Engineer: The target is acylphosphatase: MERVTAVARGRVQGVGYRYYVSECAHATGIHGWVKNEPDGTVRIVAESSPAALDDFIRLAHARNDPVIRVDEITVEKGQATGEFHGFRVSW

The starting nanobody, numbered sequentially along its chain, is: QLQLVESGGGLVQAGGSLRLSCTASGSAYAMGWFRQGPGKEREFVAYIIISAGSTYYADSVKGRFTISRDNAKNTLYLQMNSLKSEDTAVYYCAAQRFVRLELDVVWGKGTRVTVSS

Computed backbone of the complex, before any changes:
Amino acid sequence: MERVTAVARGRVQGVGYRYYVSECAHATGIHGWVKNEPDGTVRIVAESSPAALDDFIRLAHARNDPVIRVDEITVEKGQATGEFHGFRVSW
Amino acid sequence: QLQLVESGGGLVQAGGSLRLSCTASGSAYAMGWFRQGPGKEREFVAYIIISAGSTYYADSVKGRFTISRDNAKNTLYLQMNSLKSEDTAVYYCAAQRFVRLELDVVWGKGTRVTVSS
């Protein structure tokens, strides 16, 4: 069980990216949250097994999406707290 | 397999209106409209997140086009008002879903819209 804090950069706000990330989380069994940041980036906090987190981050790049363009995701790994029980789109 | 069928394209004079329809044979988490004009790349027009109801528009169509959905008929609509010659394109319906941990984008065959000046 690990924690990932990720920051996505690109055309990621105002294009449905947070809801896309929520769908990625459901597909991989990830718990955590996603929100827009004032600087135009999107922050993601996720907890799961290392394998599930790897799949989640790969999907979060949205490589086949015709609207969203993710130019970069920076990822920091940390110790899971187990505090999350679902995945939330935060405002 | 998910199938998308567009209709409603045609010839219209500048300033006119047209309504496109797209009927889906299955479910998706998001659906939208894209268009490809002569010699151009396919570009985003409008998009709706099915579960959230949130809508998104390209800047070039904001205020003129409205995307909506009839859940009972599984049909996506694009109401296009104040049409310009620059709106001439083949309009494609698209749907997004996950299949075995992969993002899958399904496209319709397209419907032609021609705006005469």

Analyst: All structures and binding outcomes here are predictions, with no measurements behind them.

Engineer: The first mutant combines Y29->L, A52->G and L101->F in the binder. What does that do to binding?

Analyst: It severely impairs predicted binding. In the starting design, binder Y29 rests against target Y20 and E23, and binder A52 against target Y19. Binder L101 touches target A27 and makes a backbone hydrogen bond to target R58. The mutant has no reliable bound arrangement, so the loss can't be assigned to any one substitution. None is kept.

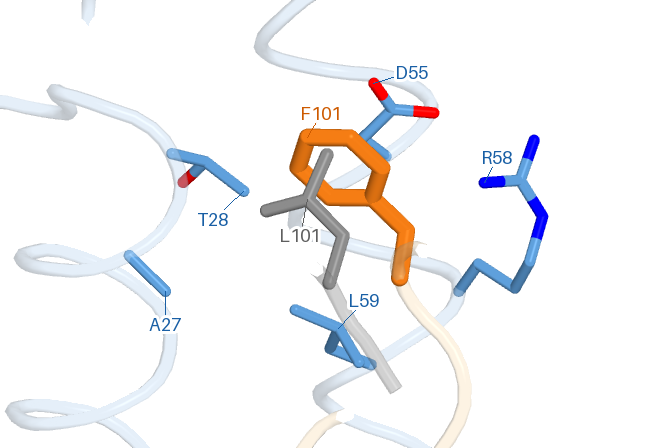
L101->F is shown with the old side chain in gray, the new one in orange, and target A27, T28, D55, R58 and L59 in blue. Throughout, dashed lines are the polar contacts of just the one model drawn; the description keeps to bonds found in a majority of the models.

Engineer: Is the combination of Y29->V, A52->M and F98->M favourable?

Analyst: No, it is predicted to be very unfavourable. Besides changing positions 29 and 52, it replaces binder F98, which lies against the target's helical residues Y20, E23, C24 and L59. Again no convincing complex emerges. Losing aromatic rings may be responsible, but their effects aren't separated. The starting design stays.

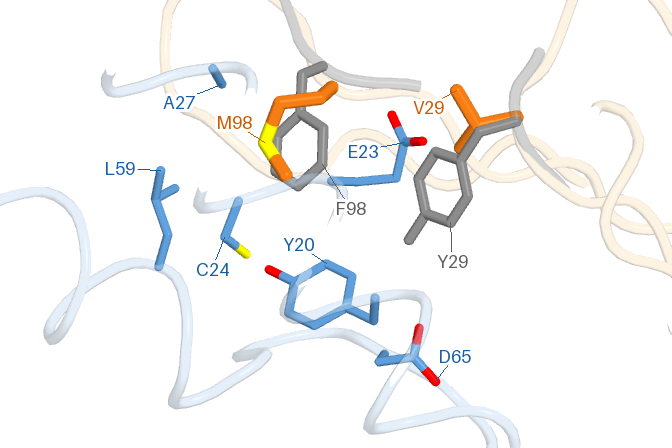
F98->M and Y29->V are shown with target Y20, E23, C24, A27, L59 and D65.

Engineer: Is the S54->V mutant a poorer binder than the starting design?

Analyst: No, it is predicted to be a better one. Binder S54 only grazes target Y19, whereas valine settles against it, probably because a branched nonpolar side chain covers the ring better. Binder Y56 also gains a hydrogen bond to the backbone of target G16. This becomes the best design so far.

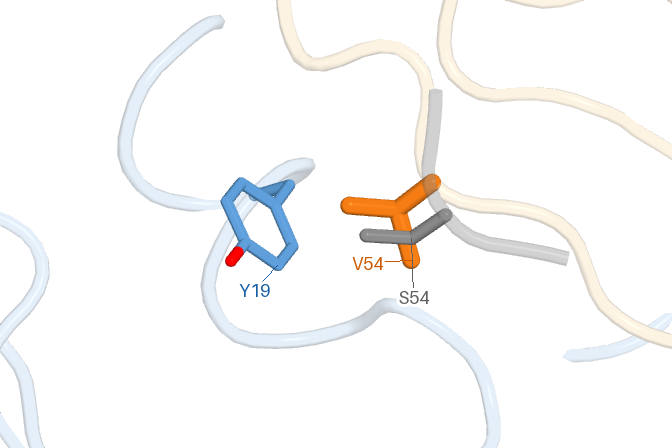
S54->V is shown beside target Y19.

Engineer: With V54 in place, is L103->Y harmful or helpful to the complex?

Analyst: Helpful, according to the prediction. Binder L103 contacts target Y20 and the target loop residues A62, N64 and D65. Tyrosine stays against Y20 and D65 and adds a hydrogen bond to D65. That bond may outweigh the lost contacts, which include binder L101's with target D55. Y103 is carried forward with V54.

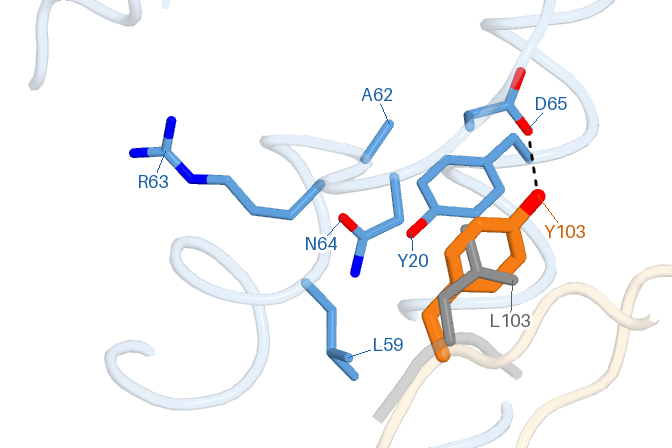
L103->Y is shown with target Y20, L59, A62, R63, N64 and D65.

Engineer: How does binding shift, if at all, with Y29->H?

Analyst: Predicted binding shifts downward. In the best design so far, binder Y29 lies against target Y19, Y20 and E23 and hydrogen-bonds to the Y20 backbone. Histidine retains only the E23 contact. Its smaller, more polar ring seems less suited to this aromatic stretch of helix, so Y29 stays.

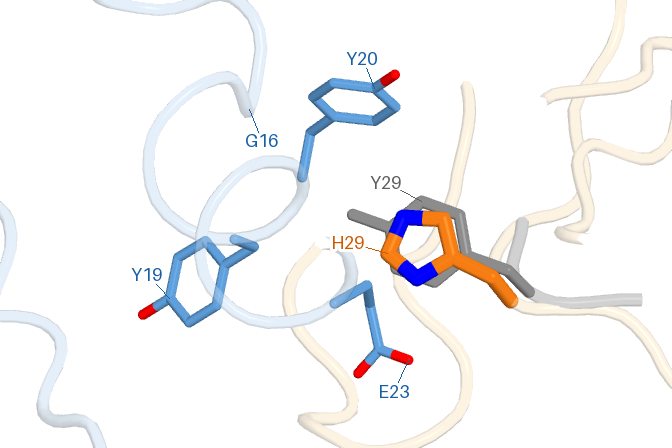
Y29->H is shown with target G16, Y19, Y20 and E23.

Engineer: Is binding preserved, improved or reduced following A52->F?

Analyst: It is predicted to be roughly preserved. Binder A52 already touches target Y19, and phenylalanine does the same without finding a new partner. There appears to be room for the ring but little reward for it. A52 stays.

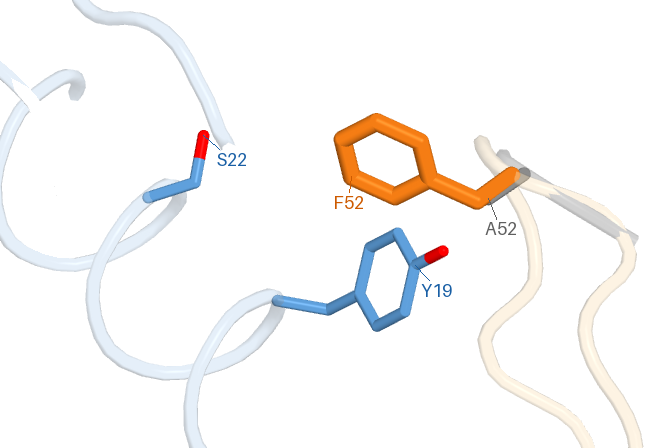
A52->F is shown near target Y19 and S22.

Engineer: And the effect of L101->Q on binding?

Analyst: It impairs modelled binding. Binder L101 sits against target A27 and T28. Glutamine keeps the backbone hydrogen bond to target R58 but trades that packing for a hydrogen bond to the A27 backbone. A polar amide has to shed water to make such a bond, so it may not repay the lost nonpolar contact. L101 stays.

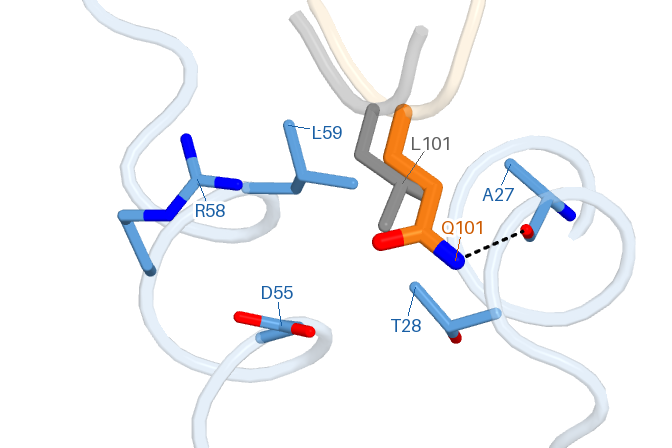
L101->Q is shown with target A27, T28, D55, R58 and L59.

Engineer: Is Y29->G a favourable change?

Analyst: No, the prediction is unfavourable. Glycine has no side chain to replace the binder tyrosine's contacts with target Y19, Y20 and E23, and it makes no lasting contact of its own. It may also loosen the binder loop. The substitution is dropped.

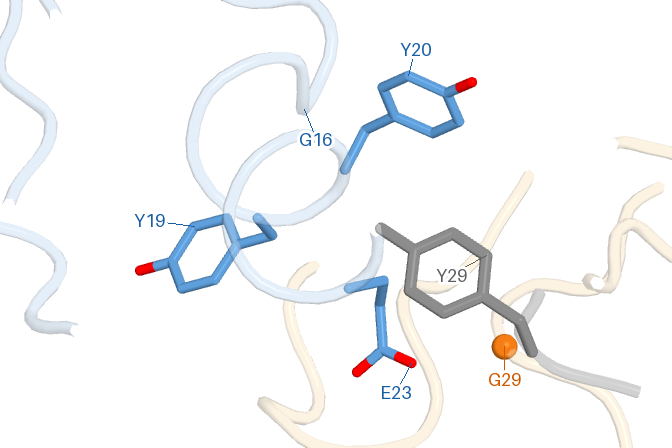
Y29->G is shown with target G16, Y19, Y20 and E23.

Engineer: Is the Y103->K mutant a poorer binder than the best design so far?

Analyst: Yes, it is expected to be far poorer. Binder Y103 lies against target Y20 and hydrogen-bonds to target D65, but with lysine the binder can't be placed on the target with confidence. Although lysine could in principle pair with aspartate, a flexible charged chain is probably a poor replacement for hydrophobic bulk beside Y20. Y103 stays.

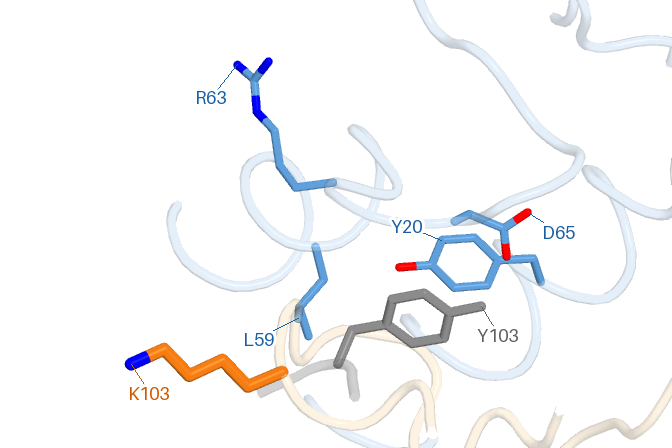
Y103->K is laid onto the earlier design's pose, with target Y20, L59, R63 and D65.

Engineer: Does Y56->K help or harm the complex?

Analyst: It harms the modelled complex. Binder Y56 covers the target loop at G14, V15 and G16, while lysine only brushes the glycines. Glycines leave the backbone exposed, and a flat ring probably lies along that surface better than a mobile chain does. Y56 stays.

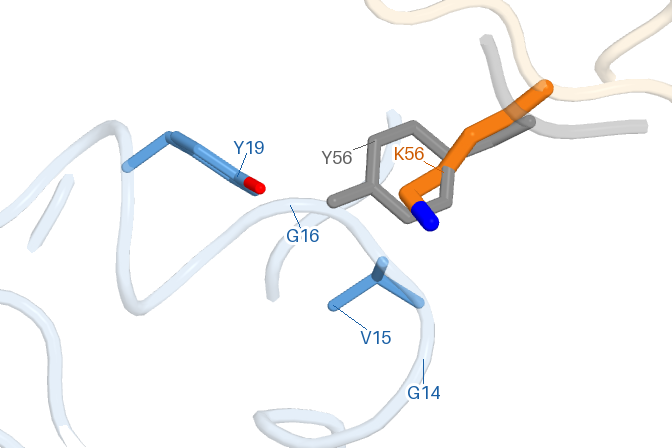
Y56->K is shown with target G14, V15, G16 and Y19.

Engineer: Does binding shift with A52->V?

Analyst: There is no appreciable predicted shift. Valine touches target Y19 just as alanine does, and elsewhere binder L101 loses its contact with target A27. Together with the phenylalanine result, this suggests that position 52 tolerates larger nonpolar side chains without benefiting from them. Alanine is retained.

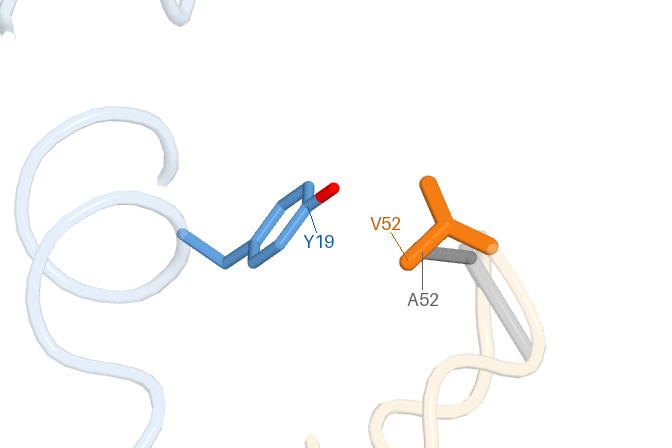
A52->V is shown beside target Y19.

Engineer: Following Y56->H, is binding preserved, improved or reduced?

Analyst: Computed binding is reduced. Histidine still rests on target V15 and G16 but loses the tyrosine's contact with target G14. Being flat and aromatic appears insufficient, and the larger ring may be needed to span this loop. The best design so far still carries just S54->V and L103->Y.

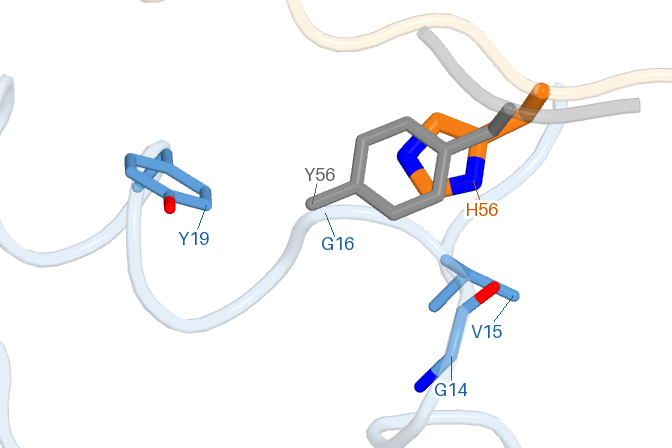
Y56->H is shown with target G14, V15, G16 and Y19.

Engineer: What does Y103->G do to binding?

Analyst: It greatly impairs predicted binding. The binder loses the side chain that meets target Y20 and D65, and no dependable bound structure remains. As with lysine, the likely lesson is that this position needs a substantial hydrophobic body. Glycine is not kept.

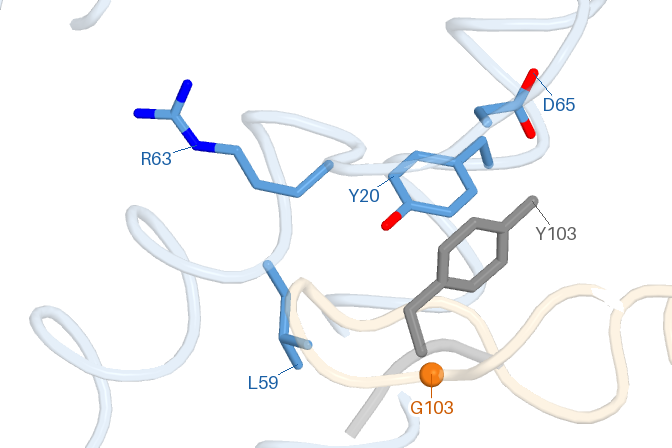
Y103->G is laid onto the earlier design's pose, with target Y20, L59, R63 and D65.

Engineer: Is it favourable to make Y29->F, Y103->L and V105->T together?

Analyst: Yes, the combination is predicted to be favourable. Binder F29 keeps contact with target Y20 and E23 but gives up target Y19 and the hydrogen bond to the Y20 backbone. Binder L103, the starting residue again, touches target Y20 and D65 without the tyrosine's hydrogen bond. Binder V105 rests on target P66, whereas T105 only skims target N64 and P66.

The gains appear elsewhere: binder S51 hydrogen-bonds to target E23, binder F98 reaches target A27, and binder L101 regains target D55. The binder may be seated better overall, though this mutant alone can't show which substitution is responsible. All three join V54 in the best design so far.

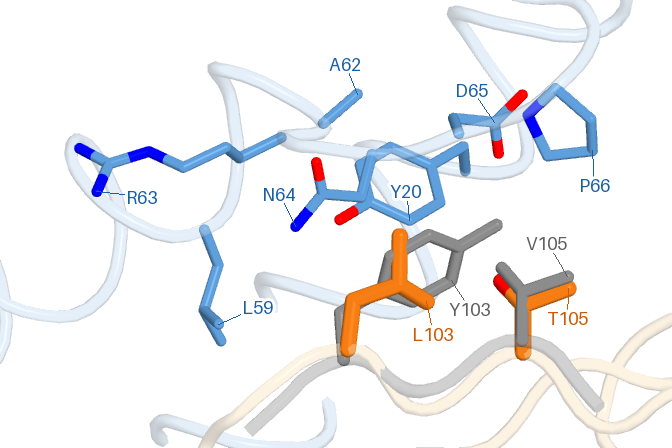
Y103->L and V105->T are shown with target Y20, L59 and A62 through P66.

Engineer: Does F29->Y, made on that design, give a poorer binder?

Analyst: Yes, a far poorer one in the prediction. Either ring lies against target Y20 and E23, and the only contact lost is between binder F98 and target A27, which hardly explains so large a drop. The added hydroxyl may disturb how the binder sits. This comparison does isolate position 29, favouring phenylalanine when L103 and T105 are present. F29 stays.

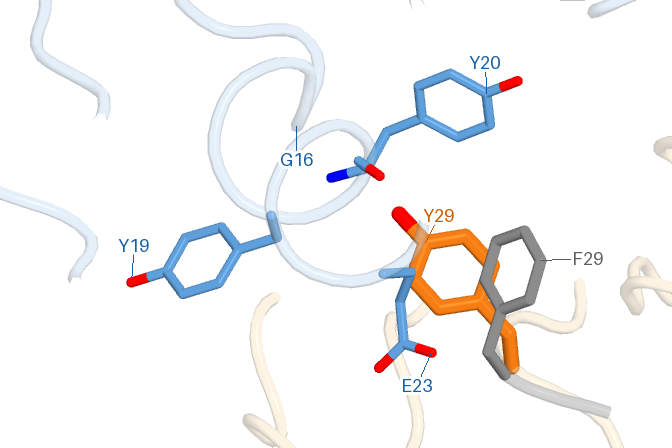
F29->Y is shown with target G16, Y19, Y20 and E23.

Engineer: Is L101->F, as a single substitution, helpful or harmful?

Analyst: It is predicted to be very harmful. Binder L101 fits against target A27 and D55. Phenylalanine keeps the backbone hydrogen bond to target R58, but its ring meets target T28 instead. The rigid, bulkier side chain probably can't occupy the place that leucine fills. L101 is retained.

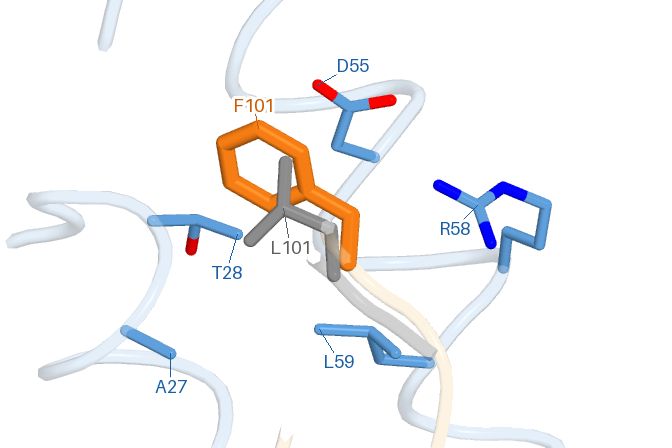
L101->F is shown with target A27, T28, D55, R58 and L59.

Engineer: Which way, if either, does binding move with Q96->R?

Analyst: Predicted binding moves downward. Binder Q96 hydrogen-bonds to target D65. Arginine forms a salt bridge with D65 and presses against both it and target Y20, while binder L103 loses D65 and touches target A62 instead. The longer side chain may crowd its neighbour enough to outweigh the charge pairing. Q96 stays.

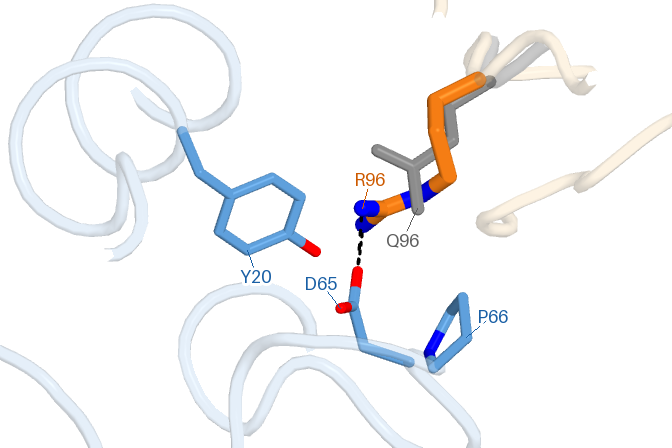
Q96->R is shown with target Y20, D65 and P66.

Engineer: Which design ranks highest overall?

Analyst: The one that differs from the start by Y29->F, S54->V and V105->T. It is predicted to bind far better than the starting design, with moderate confidence in the modelled interface. Its sequence is: QLQLVESGGGLVQAGGSLRLSCTASGSAFAMGWFRQGPGKEREFVAYIIISAGVTYYADSVKGRFTISRDNAKNTLYLQMNSLKSEDTAVYYCAAQRFVRLELDTVWGKGTRVTVSS

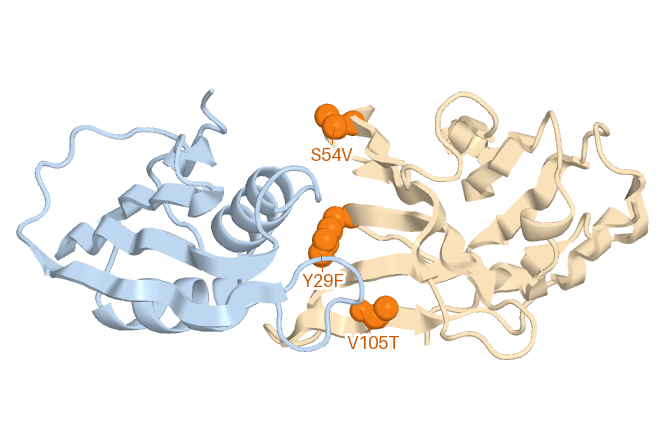
The whole final complex is shown with the target in pale blue, the binder in pale orange, and the side chains from Y29->F, S54->V and V105->T as orange spheres.

Engineer: What does this target want from a binder?

Analyst: The predictions favour well-fitted nonpolar side chains over its helices. Binder F29 and F98 both meet target Y20 and E23, and F98 extends to target C24, A27 and L59. Target Y19 is covered by binder I49, A52 and V54, with valine preferred to serine at 54 and no gain from extra bulk at 52. Binder position 101 favours leucine, against target A27 and D55. Position 103 favours hydrophobic bulk beside target Y20 and D65: tyrosine beats leucine in one background, although the top design has leucine.

On the target's loops, the modelled interface uses broad aromatic rings. Binder Y56 spans target G14 to G16, and binder F34, F44, Y47 and W107 gather around target P66 and V67. Polar links run from binder Y47 to the target V15 backbone, S51 to target E23, Q96 to target D65, and E102 to target R58 as a salt bridge. Of these binder positions, only 56 and 96 are varied here, so the others' importance is inferred from their contacts.

The predictions argue against glycine or histidine at binder position 29, and against tyrosine there alongside L103 and T105. They also disfavour lysine or histidine at 56, arginine at 96, glutamine or phenylalanine at 101, and lysine or glycine at 103. A new hydrogen bond or salt bridge has to be weighed against the packing it displaces.